# Point mutations in a nanobody modelled against a Listeria booriae Abi family protein

The starting design was a 120-residue nanobody (VHH) that sat against helices and loops of its target, an Abi family protein from Listeria booriae. All structures and binding effects described here were computed, and none was measured.

Target sequence: MGSYTKPVLTYHDQAKLLEERGMLFENIEEAASFLKNVSYYRFSGYFFNFYEKGKIDVFSKGVSFERIKNIYLFDEELRILIFALLENIEVTYRARISHIHASKCGPLAYLRRENFEDGMKYDKWFSNFQKLIERGLRNKEGYVAHFVRKYDSVFPIWAALEMSDFTCLSMFYANLTGDLQTKISNNTCGVSRKYLKNWLLVCSVTRNCCAHNASYMVER

Starting nanobody sequence: QVQLQESGGGLVQAGGSLRLSCAASGSLDGLLLMDWDRQAPGKQRELVATITRGGDTYYADSVKGRFTISRDNAKNTVYLQMNSLKPEDTAVYYCNAVLLRRNNRLDDYWGQGTQVTVSS

The two are predicted to dock like this:
């Protein structure tokens, strides 16, 4: 039997394979239906703590499909909840950062490198921002093409931050002058600018993990 | 590689008008916008007006309705029409140009400045 990295089996055959390995089933037809909607590969990612020690691909006594399914569903709901919370945070701070920066400095002041604490960090942020625009145009994202045409690529800050990801937003805030950081943090929730800077960084990393289904995507 | 030359400053009575000019020479490939900034004695430089390559304009609140920025592309010249001048408009006025270079870096170029003095 040539079973290499990926079984090419019917959903019932996948469930039967797990049963042969020692997994218990309350209803194997419902298990097959579940595997139809959730790939075997993705579901198998939850198996590693349920294998019998000292044996290869044999489940411990008492391990059921339904127990592992419940863990999968809980983890899926947790990821959905966390992602929704992070999205709300992203929308809120994107709006507040762009509004306060435009109101205090002008809608185009972010294009002046001298307005930032560290010129090298500014250059990195701006390079990343331009890569995001290039990607959006290459992928035919309609809102990016709209902004490029509307503003002749000279974007006001609110359009620029709308086209930025959360990582770029975090980098942008972190390099603002201390005075401007403080105005944003006080206007948001009365926390210190250093706390808000660290919070945005943590949120951006957490969001990237949730968006990629815990896949590794850190390329630093 | 880009040179900016301001002109048109001078002494004027409150309520009067002046028109500043900023002539740009050199390569303007990648020009994104041109600004007028001003700096009064003992104060930080502040943005006064902006015009983008697409013709969109922005004005500081302190000058809205009194100042108008415009551009003559044939002459590579940007103007600042200043009306209803006040003593608090007294400053050195600087022209600035922001260009996107081929290495994806932003470059700033500044003029030498022109003095505007508004007497009461």
């Amino acid at each position: 039997m040539g079973s290499y990295t990926k079984p090419v089996l019917t959903y019932h055959d996948q469930a039967k394979l797990l049963e042969e390995r020692g997994m218990l089933f309350e209803n194997i037809e419902e298990a097959a239906s579940f595997l139809k909607n959730v790939s075997y590969y993705r579901f198998s990612g939850y198996f590693f703590n349920f294998y019998e020690k000292g044996k290869i691909d044999v489940f411990s006594k008492g391990v059921s499909f339904e127990r592992i399914k419940n863990i999968y569903l809980f983890d899926e709901e947790l990821r959905i909840l966390i992602f929704a919370l992070l999205e709300n945070i992203e929308v809120t701070y994107r709006a507040r950062i762009s509004h306060i920066h435009a109101s205090k400095c002008g809608p185009l002041a972010y294009l002046r490198r001298e307005n930032f604490e560290d010129g090298m960090k500014y250059d990195k942020w701006f390079s990343n921002f331009q890569k995001l625009i290039e990607r959006g145009l290459r992928n035919k994202e309609g809102y990016v093409a709209h902004f490029v045409r509307k503003y002749d690529s000279v974007f006001p800050i609110w359009a620029a931050l709308e086209m930025s990801d959360f990582t770029c937003l975090s980098m942008f805030y972190a390099n603002l002058t201390g005075d401007l950081q403080t105005k944003i943090s006080n206007n948001t929730c009365g926390v210190s600018r250093k706390y808000l800077k660290n919070w945005l960084l943590v949120c951006s990393v957490t969001r990237n993990c949730c968006a990629h289904n815990a896949s590794y995507m850190v390329e630093r | 590689q880009v040179q900016l030359q301001e002109s048109g400053g001078g002494l004027v009575q409150a309520g009067g008008s002046l028109r500043l000019s900023c002539a740009a020479s050199g390569s303007l490939d990648g020009l994104l916008l041109m600004d007028w900034d001003r700096q009064a004695p003992g104060k930080q430089r502040e943005l006064v007006a902006t015009i983008t390559r697409g013709g969109d304009t922005y004005y500081a609140d302190s000058v809205k309705g009194r100042f108008t920025i415009s551009r003559d592309n044939a002459k590579n010249t940007v103007y600042l029409q200043m009306n209803s001048l006040k003593p608090e408009d007294t400053a050195v006025y600087y022209c600035n140009a922001v260009l996107l270079r081929r290495n994806n870096r932003l470059d700033d170029y500044w003029g030498q400045g022109t003095q505007v003095t508004v007497s009461s």

Numbering is sequential along each chain and follows no antibody scheme. The binder's Leu32 (CDR1) and Thr52 (CDR2) rested on target Val154, while binder Arg53 paired with target Asp152. Binder Leu33 lay against target Leu108 and Leu111, and binder Asp35 and Asp37 formed salt bridges with target Arg112. CDR3 covered a hydrophobic patch on the target helices. This design was the first incumbent, the best so far, and each step mutated the incumbent and was compared with it.

## Step 1: L106W

The predicted affinity conferred by L106W trailed that of the incumbent by a wide margin. Leu106, in CDR3, had nestled against target Leu111, Tyr122 and Phe126, whereas the tryptophan variant could not be placed reliably. Tryptophan is also hydrophobic, so the likely problem was the fit of its large, rigid ring.

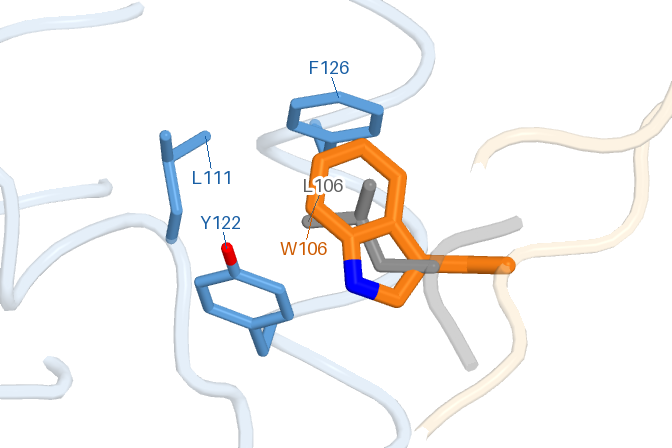
L106W laid onto the earlier design's pose, with the old side chain in gray, the new one in orange and target Leu111, Tyr122 and Phe126 in blue. These views use one predicted model apiece and draw its polar contacts as dashes; the text follows the consensus of the predictions, so the two can differ.

## Step 2: Y58K

In simulations of the complex, the Y58K variant was predicted to bind far less favorably than the incumbent. Tyr58, in CDR2, had lain against target Gly106 and Pro107, and with lysine no dependable binding mode emerged. Those target residues offer no countercharge, which may have made an ammonium group costly there.

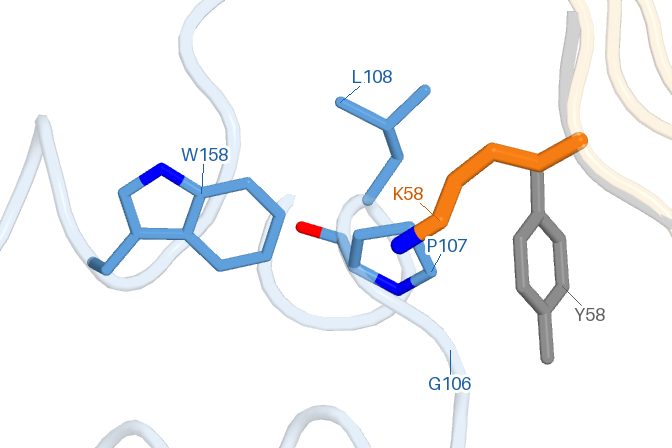
Y58K laid onto the earlier design's pose, with target Gly106, Pro107, Leu108 and Trp158.

## Step 3: Y58L

With Y58L, the computed affinity for the target fell sharply. Leucine brought no charge to this CDR2 position, yet the binder's placement again became uncertain. The interface as it then stood may have relied on the broad tyrosine ring lying over target Gly106 and Pro107.

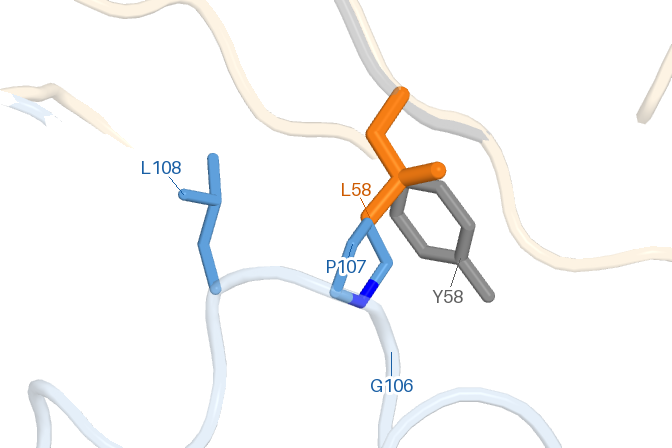
Y58L superposed on the earlier design's pose, with target Gly106, Pro107 and Leu108.

## Step 4: T50M

T50M conferred a predicted affinity far below the incumbent's. Thr50, in CDR2, had only grazed target Leu108, and the methionine variant yielded no trustworthy complex. A longer side chain may have crowded the interface, or the β-branched threonine may have supported the binder's own strand; the faint original contact did not explain the loss.

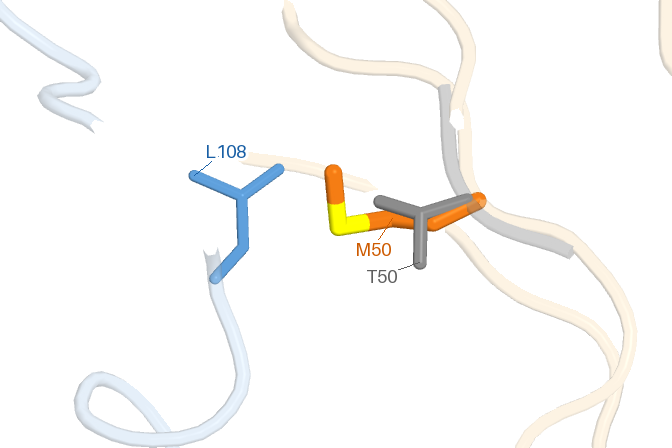
T50M laid onto the earlier design's pose, beside target Leu108.

## Step 5: L100P

The L100P variant was modelled to bind less favorably than the incumbent. Leu100, in CDR3, had leaned on target Phe126, and with proline the binding geometry was unresolved. Proline has a shorter reach and restricts the backbone, so it could have both removed this nonpolar contact and reshaped the loop.

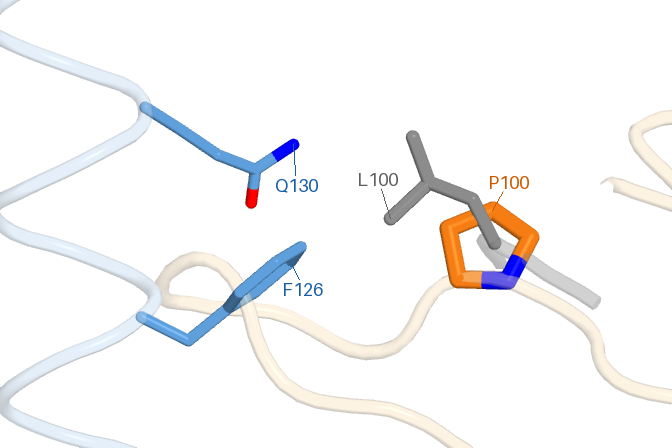
L100P superposed on the earlier design's pose, with target Phe126 and Gln130.

## Step 6: R105L

With R105L, the predicted affinity rose, and the variant became the incumbent. Arg105, in CDR3, had formed a salt bridge with target Asp123 but also sat near the positive charge of target Arg113. Leucine gave up the salt bridge while still lying against Asp123. Relief from repulsion, perhaps with a lower cost of shedding water, seems to have outweighed the lost ion pair.

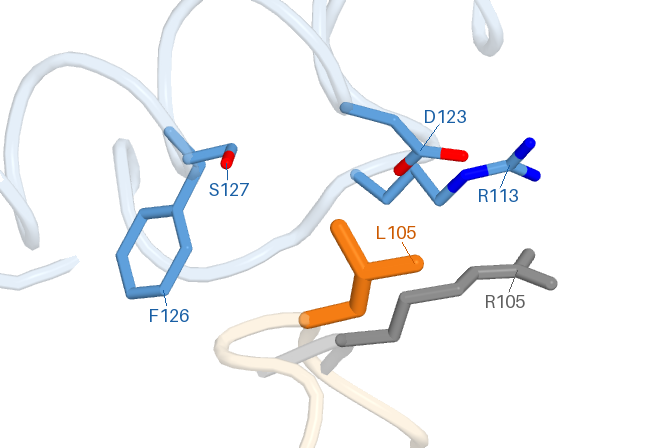
R105L with target Arg113, Asp123, Phe126 and Ser127.

## Step 7: L32K

The computed affinity conferred by L32K trailed that of the incumbent, which now carried R105L. Lysine kept this CDR1 position's contact with target Val154 and added a hydrogen bond to the backbone of target Ser153. Elsewhere, binder Arg53 lost its contact with Val154, and binder Asp37 was no longer near the like charge of target Glu114. The lost packing and a charge placed beside valine may have cost more than the other changes returned.

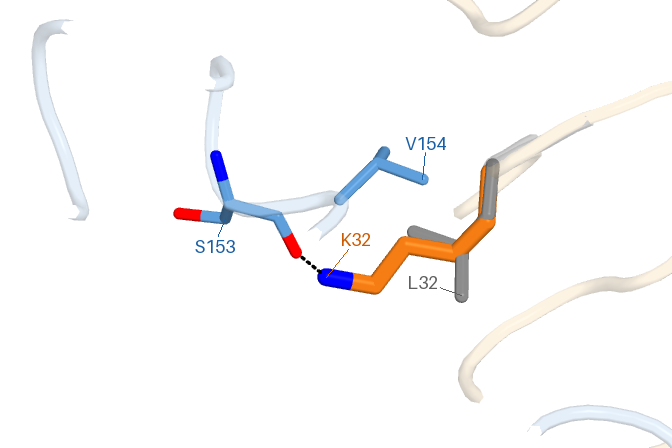
L32K with target Ser153 and Val154.

## Step 8: D108Y

In simulations, the D108Y variant was predicted to bind more favorably than the incumbent and replaced it, so R105L and D108Y were both carried forward. Asp108, in CDR3, had sat near another negative charge, target Glu114. Tyrosine removed that pairing, lay along target Leu111, Arg112 and Arg113, and hydrogen-bonded to the backbone of Leu111 and Arg113. Binder Leu106 also gained a backbone hydrogen bond to Arg113. A ring bearing a hydroxyl plausibly suited a site offering both packing surface and exposed backbone.

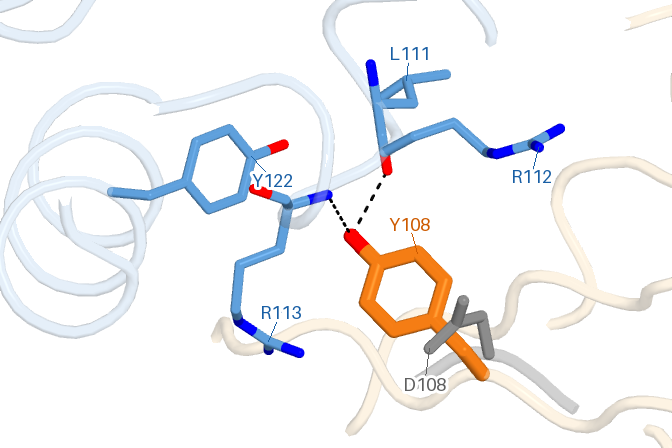
D108Y with target Leu111, Arg112, Arg113 and Tyr122.

## Step 9: N103S

With N103S, the predicted affinity stayed about where it was, and the incumbent was retained. Asn103, in CDR3, had made no persistent contact with the target, and serine merely brushed target Ser127. Exchanging small polar residues at the rim probably left little to gain or lose.

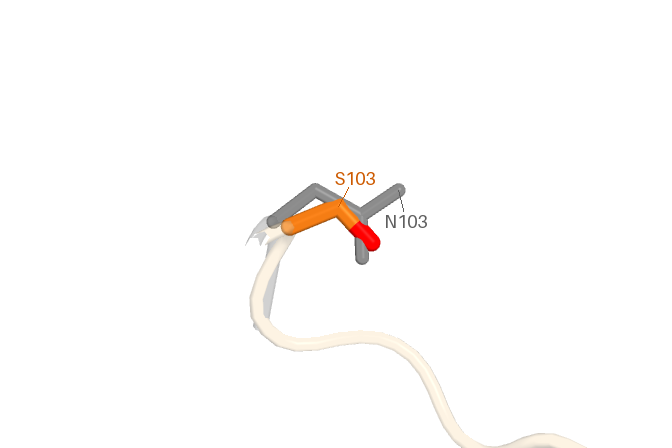
N103S, with no target residue near enough to be drawn.

## Step 10: Y108L

The modelled affinity conferred by Y108L was far below the incumbent's. Binder Tyr108 had combined packing with backbone hydrogen bonds along target Leu111 to Arg113, and the leucine variant had no well-defined position on the target. Leucine lacks both the flat ring and the hydroxyl, suggesting that hydrophobicity alone was insufficient here.

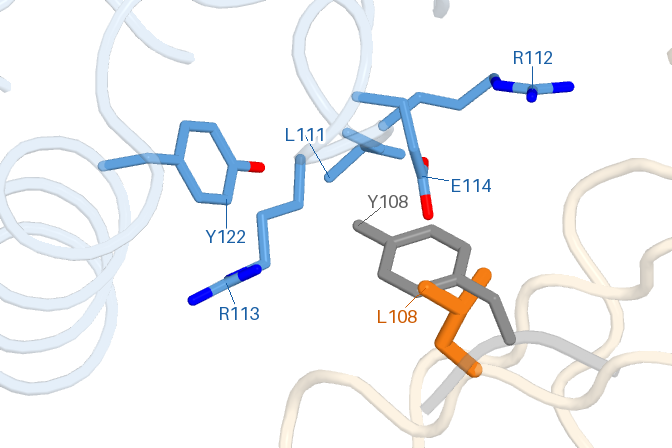
Y108L with target Leu111, Arg112, Arg113, Glu114 and Tyr122.

## Step 11: Y108A

In the simulated complex, the Y108A variant was computed to bind much less favorably than the incumbent, and its orientation was uncertain. A methyl group could hardly replace the tyrosine's contacts with target Leu111, Arg112 and Arg113. Because alanine is also uncharged, removal of the original aspartate's charge was unlikely to account alone for the gain in step 8.

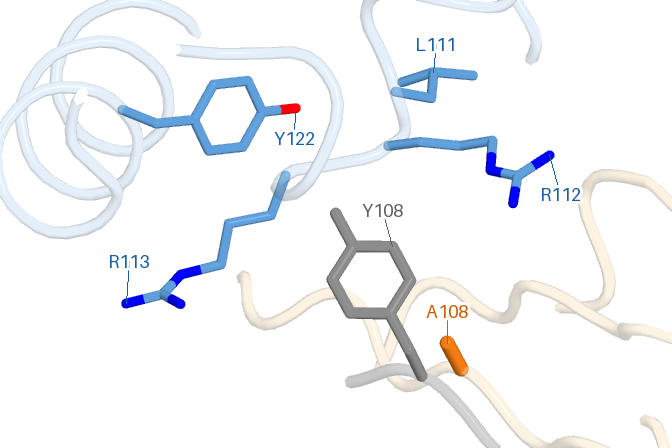
Y108A with target Leu111, Arg112, Arg113 and Tyr122.

## Step 12: Y58Q

With Y58Q, the computed affinity was essentially unchanged, and the mutation was not kept. In this incumbent, binder Tyr58 rested on target Pro107 and Leu108; glutamine retained only the Pro107 contact. The ring thus appeared dispensable here, despite the losses on replacing it in the starting design.

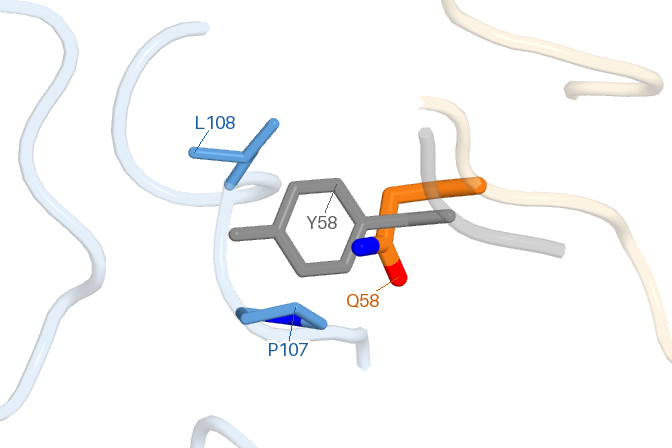
Y58Q with target Pro107 and Leu108.

## Step 13: Y108Q

The predicted affinity conferred by Y108Q lagged far behind the incumbent's, and no credible arrangement of the complex was found. Glutamine can form hydrogen bonds, but it is shorter and more flexible than tyrosine. It presumably could not reproduce the bonds to the backbone of target Leu111 and Arg113 while covering the same surface.

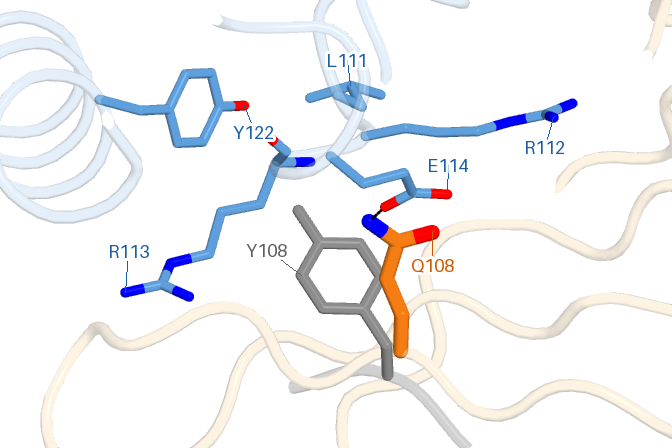
Y108Q with target Leu111, Arg112, Arg113, Glu114 and Tyr122.

## Step 14: R53Y

In simulations, the R53Y variant was predicted to bind far less favorably than the incumbent. Arg53, in CDR2, had formed a salt bridge with target Asp152, hydrogen-bonded to its backbone and lain against target Val154. The tyrosine variant could not be positioned with confidence, probably because a neutral ring could not replace the charge pairing.

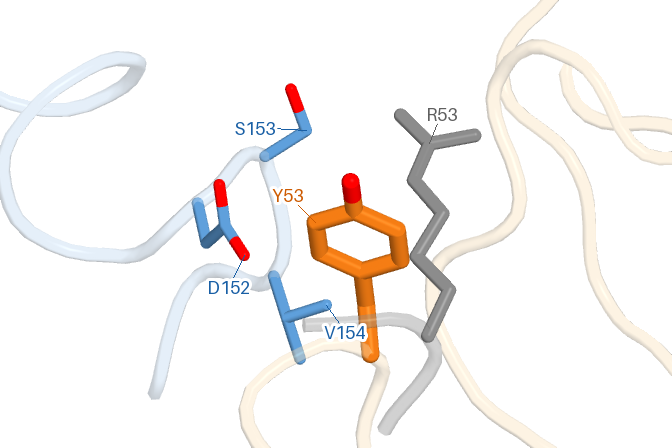
R53Y with target Asp152, Ser153 and Val154.

## Step 15: R53F

With R53F, the expected affinity dropped steeply, and the binding mode was again undetermined. Phenylalanine could in principle meet target Val154, but its side chain offers target Asp152 neither a charge nor a hydrogen bond. Both aromatic replacements pointed to a need for arginine's polar interactions, although poor steric fit may have contributed.

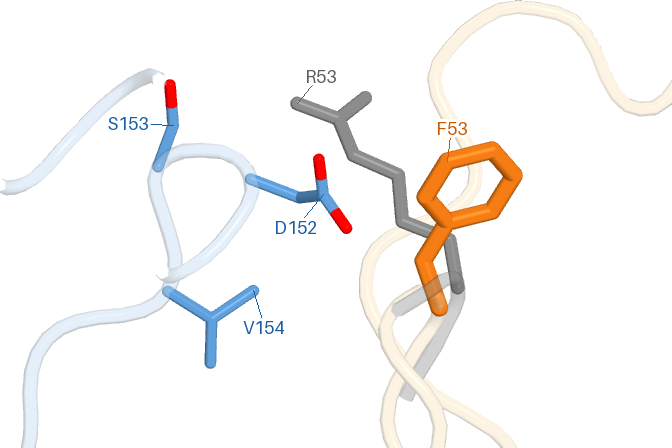
R53F with target Asp152, Ser153 and Val154.

## Step 16: Y58L

The predicted affinity conferred by Y58L, now alongside R105L and D108Y, roughly equalled that of the incumbent, which stayed in place. Leucine preserved the contacts with target Pro107 and Leu108, and binder Arg53 gained packing against target Asp152. The same mutation had been very costly in step 3. The altered CDR3 may have anchored the binder well enough to reduce its dependence on Tyr58, though neither CDR3 mutation could be credited separately.

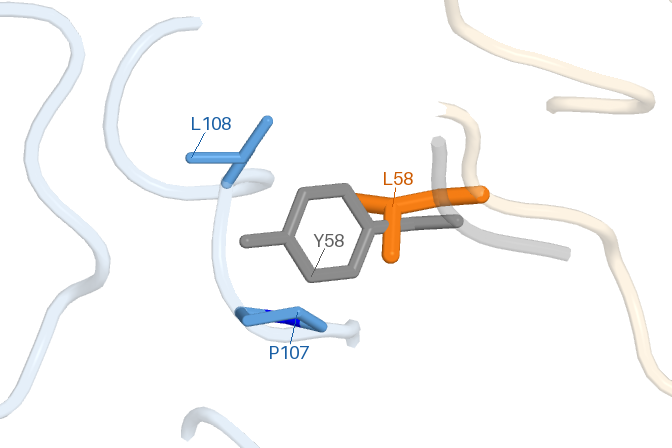
Y58L with target Pro107 and Leu108.

## Step 17: G54S

The G54S variant was computed to bind about as favorably as the incumbent and was not adopted. Gly54, in CDR2, had scarcely reached target Asp152, whereas serine sat against it. The added contact was perhaps too small to matter, or was offset by the loss of glycine's backbone freedom.

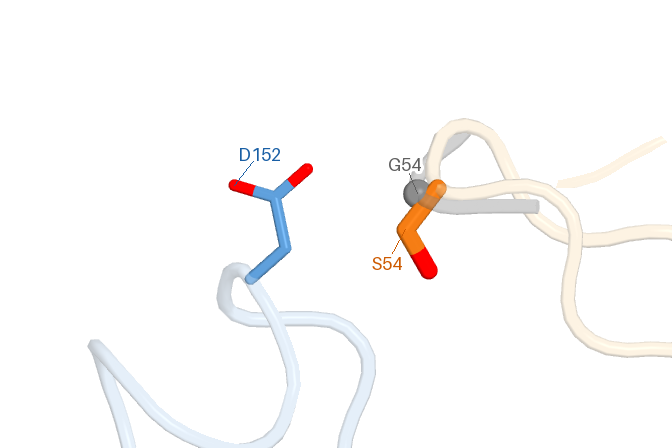
G54S with target Asp152.

## Step 18: L106I

With L106I, the modelled affinity fell a long way. Binder Leu106 had fitted against target Leu111, Tyr122 and Phe126 and made a backbone hydrogen bond to target Arg113; the isoleucine variant gave no reliable complex. Isoleucine matches leucine in size but branches closer to the backbone. Together with L106W, this suggested that the patch selected for shape as well as hydrophobicity.

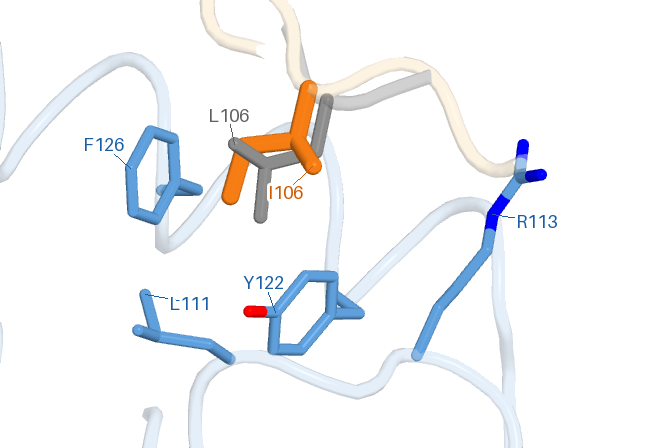
L106I with target Leu111, Arg113, Tyr122 and Phe126.

## The final design: R105L and D108Y

The best design overall carried R105L and D108Y. It was predicted to bind far more favorably than the starting design, and its interface was modelled with moderate confidence.

Final nanobody sequence: QVQLQESGGGLVQAGGSLRLSCAASGSLDGLLLMDWDRQAPGKQRELVATITRGGDTYYADSVKGRFTISRDNAKNTVYLQMNSLKPEDTAVYYCNAVLLRRNNLLDYYWGQGTQVTVSS

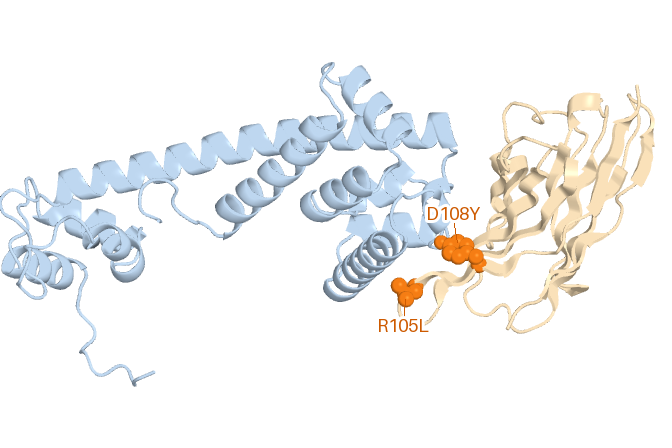
The whole final complex, with the target in pale blue, the binder in pale orange and the R105L and D108Y side chains as orange spheres.

The predictions favored a binder whose CDR3 closely fitted the target helices. That meant leucine at position 106 against target Leu111, Tyr122 and Phe126, and tyrosine at 108 for packing and backbone hydrogen bonds along target Leu111 to Arg113. Leucine was also preferred to proline at binder position 100, and to arginine at 105, near target Arg113.

Outside CDR3, the predictions favored binder Arg53 opposite target Asp152, leucine over lysine at position 32 beside target Val154, and threonine over methionine at 50. Binder Asp35 and Asp37 kept their salt bridges with target Arg112, and binder Asn104 hydrogen-bonded to target Glu134 in the final model, but these positions were never varied. Binder positions 54 and 103 accepted serine without gain, and 58 accepted leucine or glutamine once both CDR3 mutations were present.

The predictions argued against placing like charges near target Arg113 and Glu114, introducing lysine at the nonpolar contacts of binder positions 32 and 58, and replacing binder Arg53, Leu106 or Tyr108 with side chains that reproduced only part of their shape or chemistry.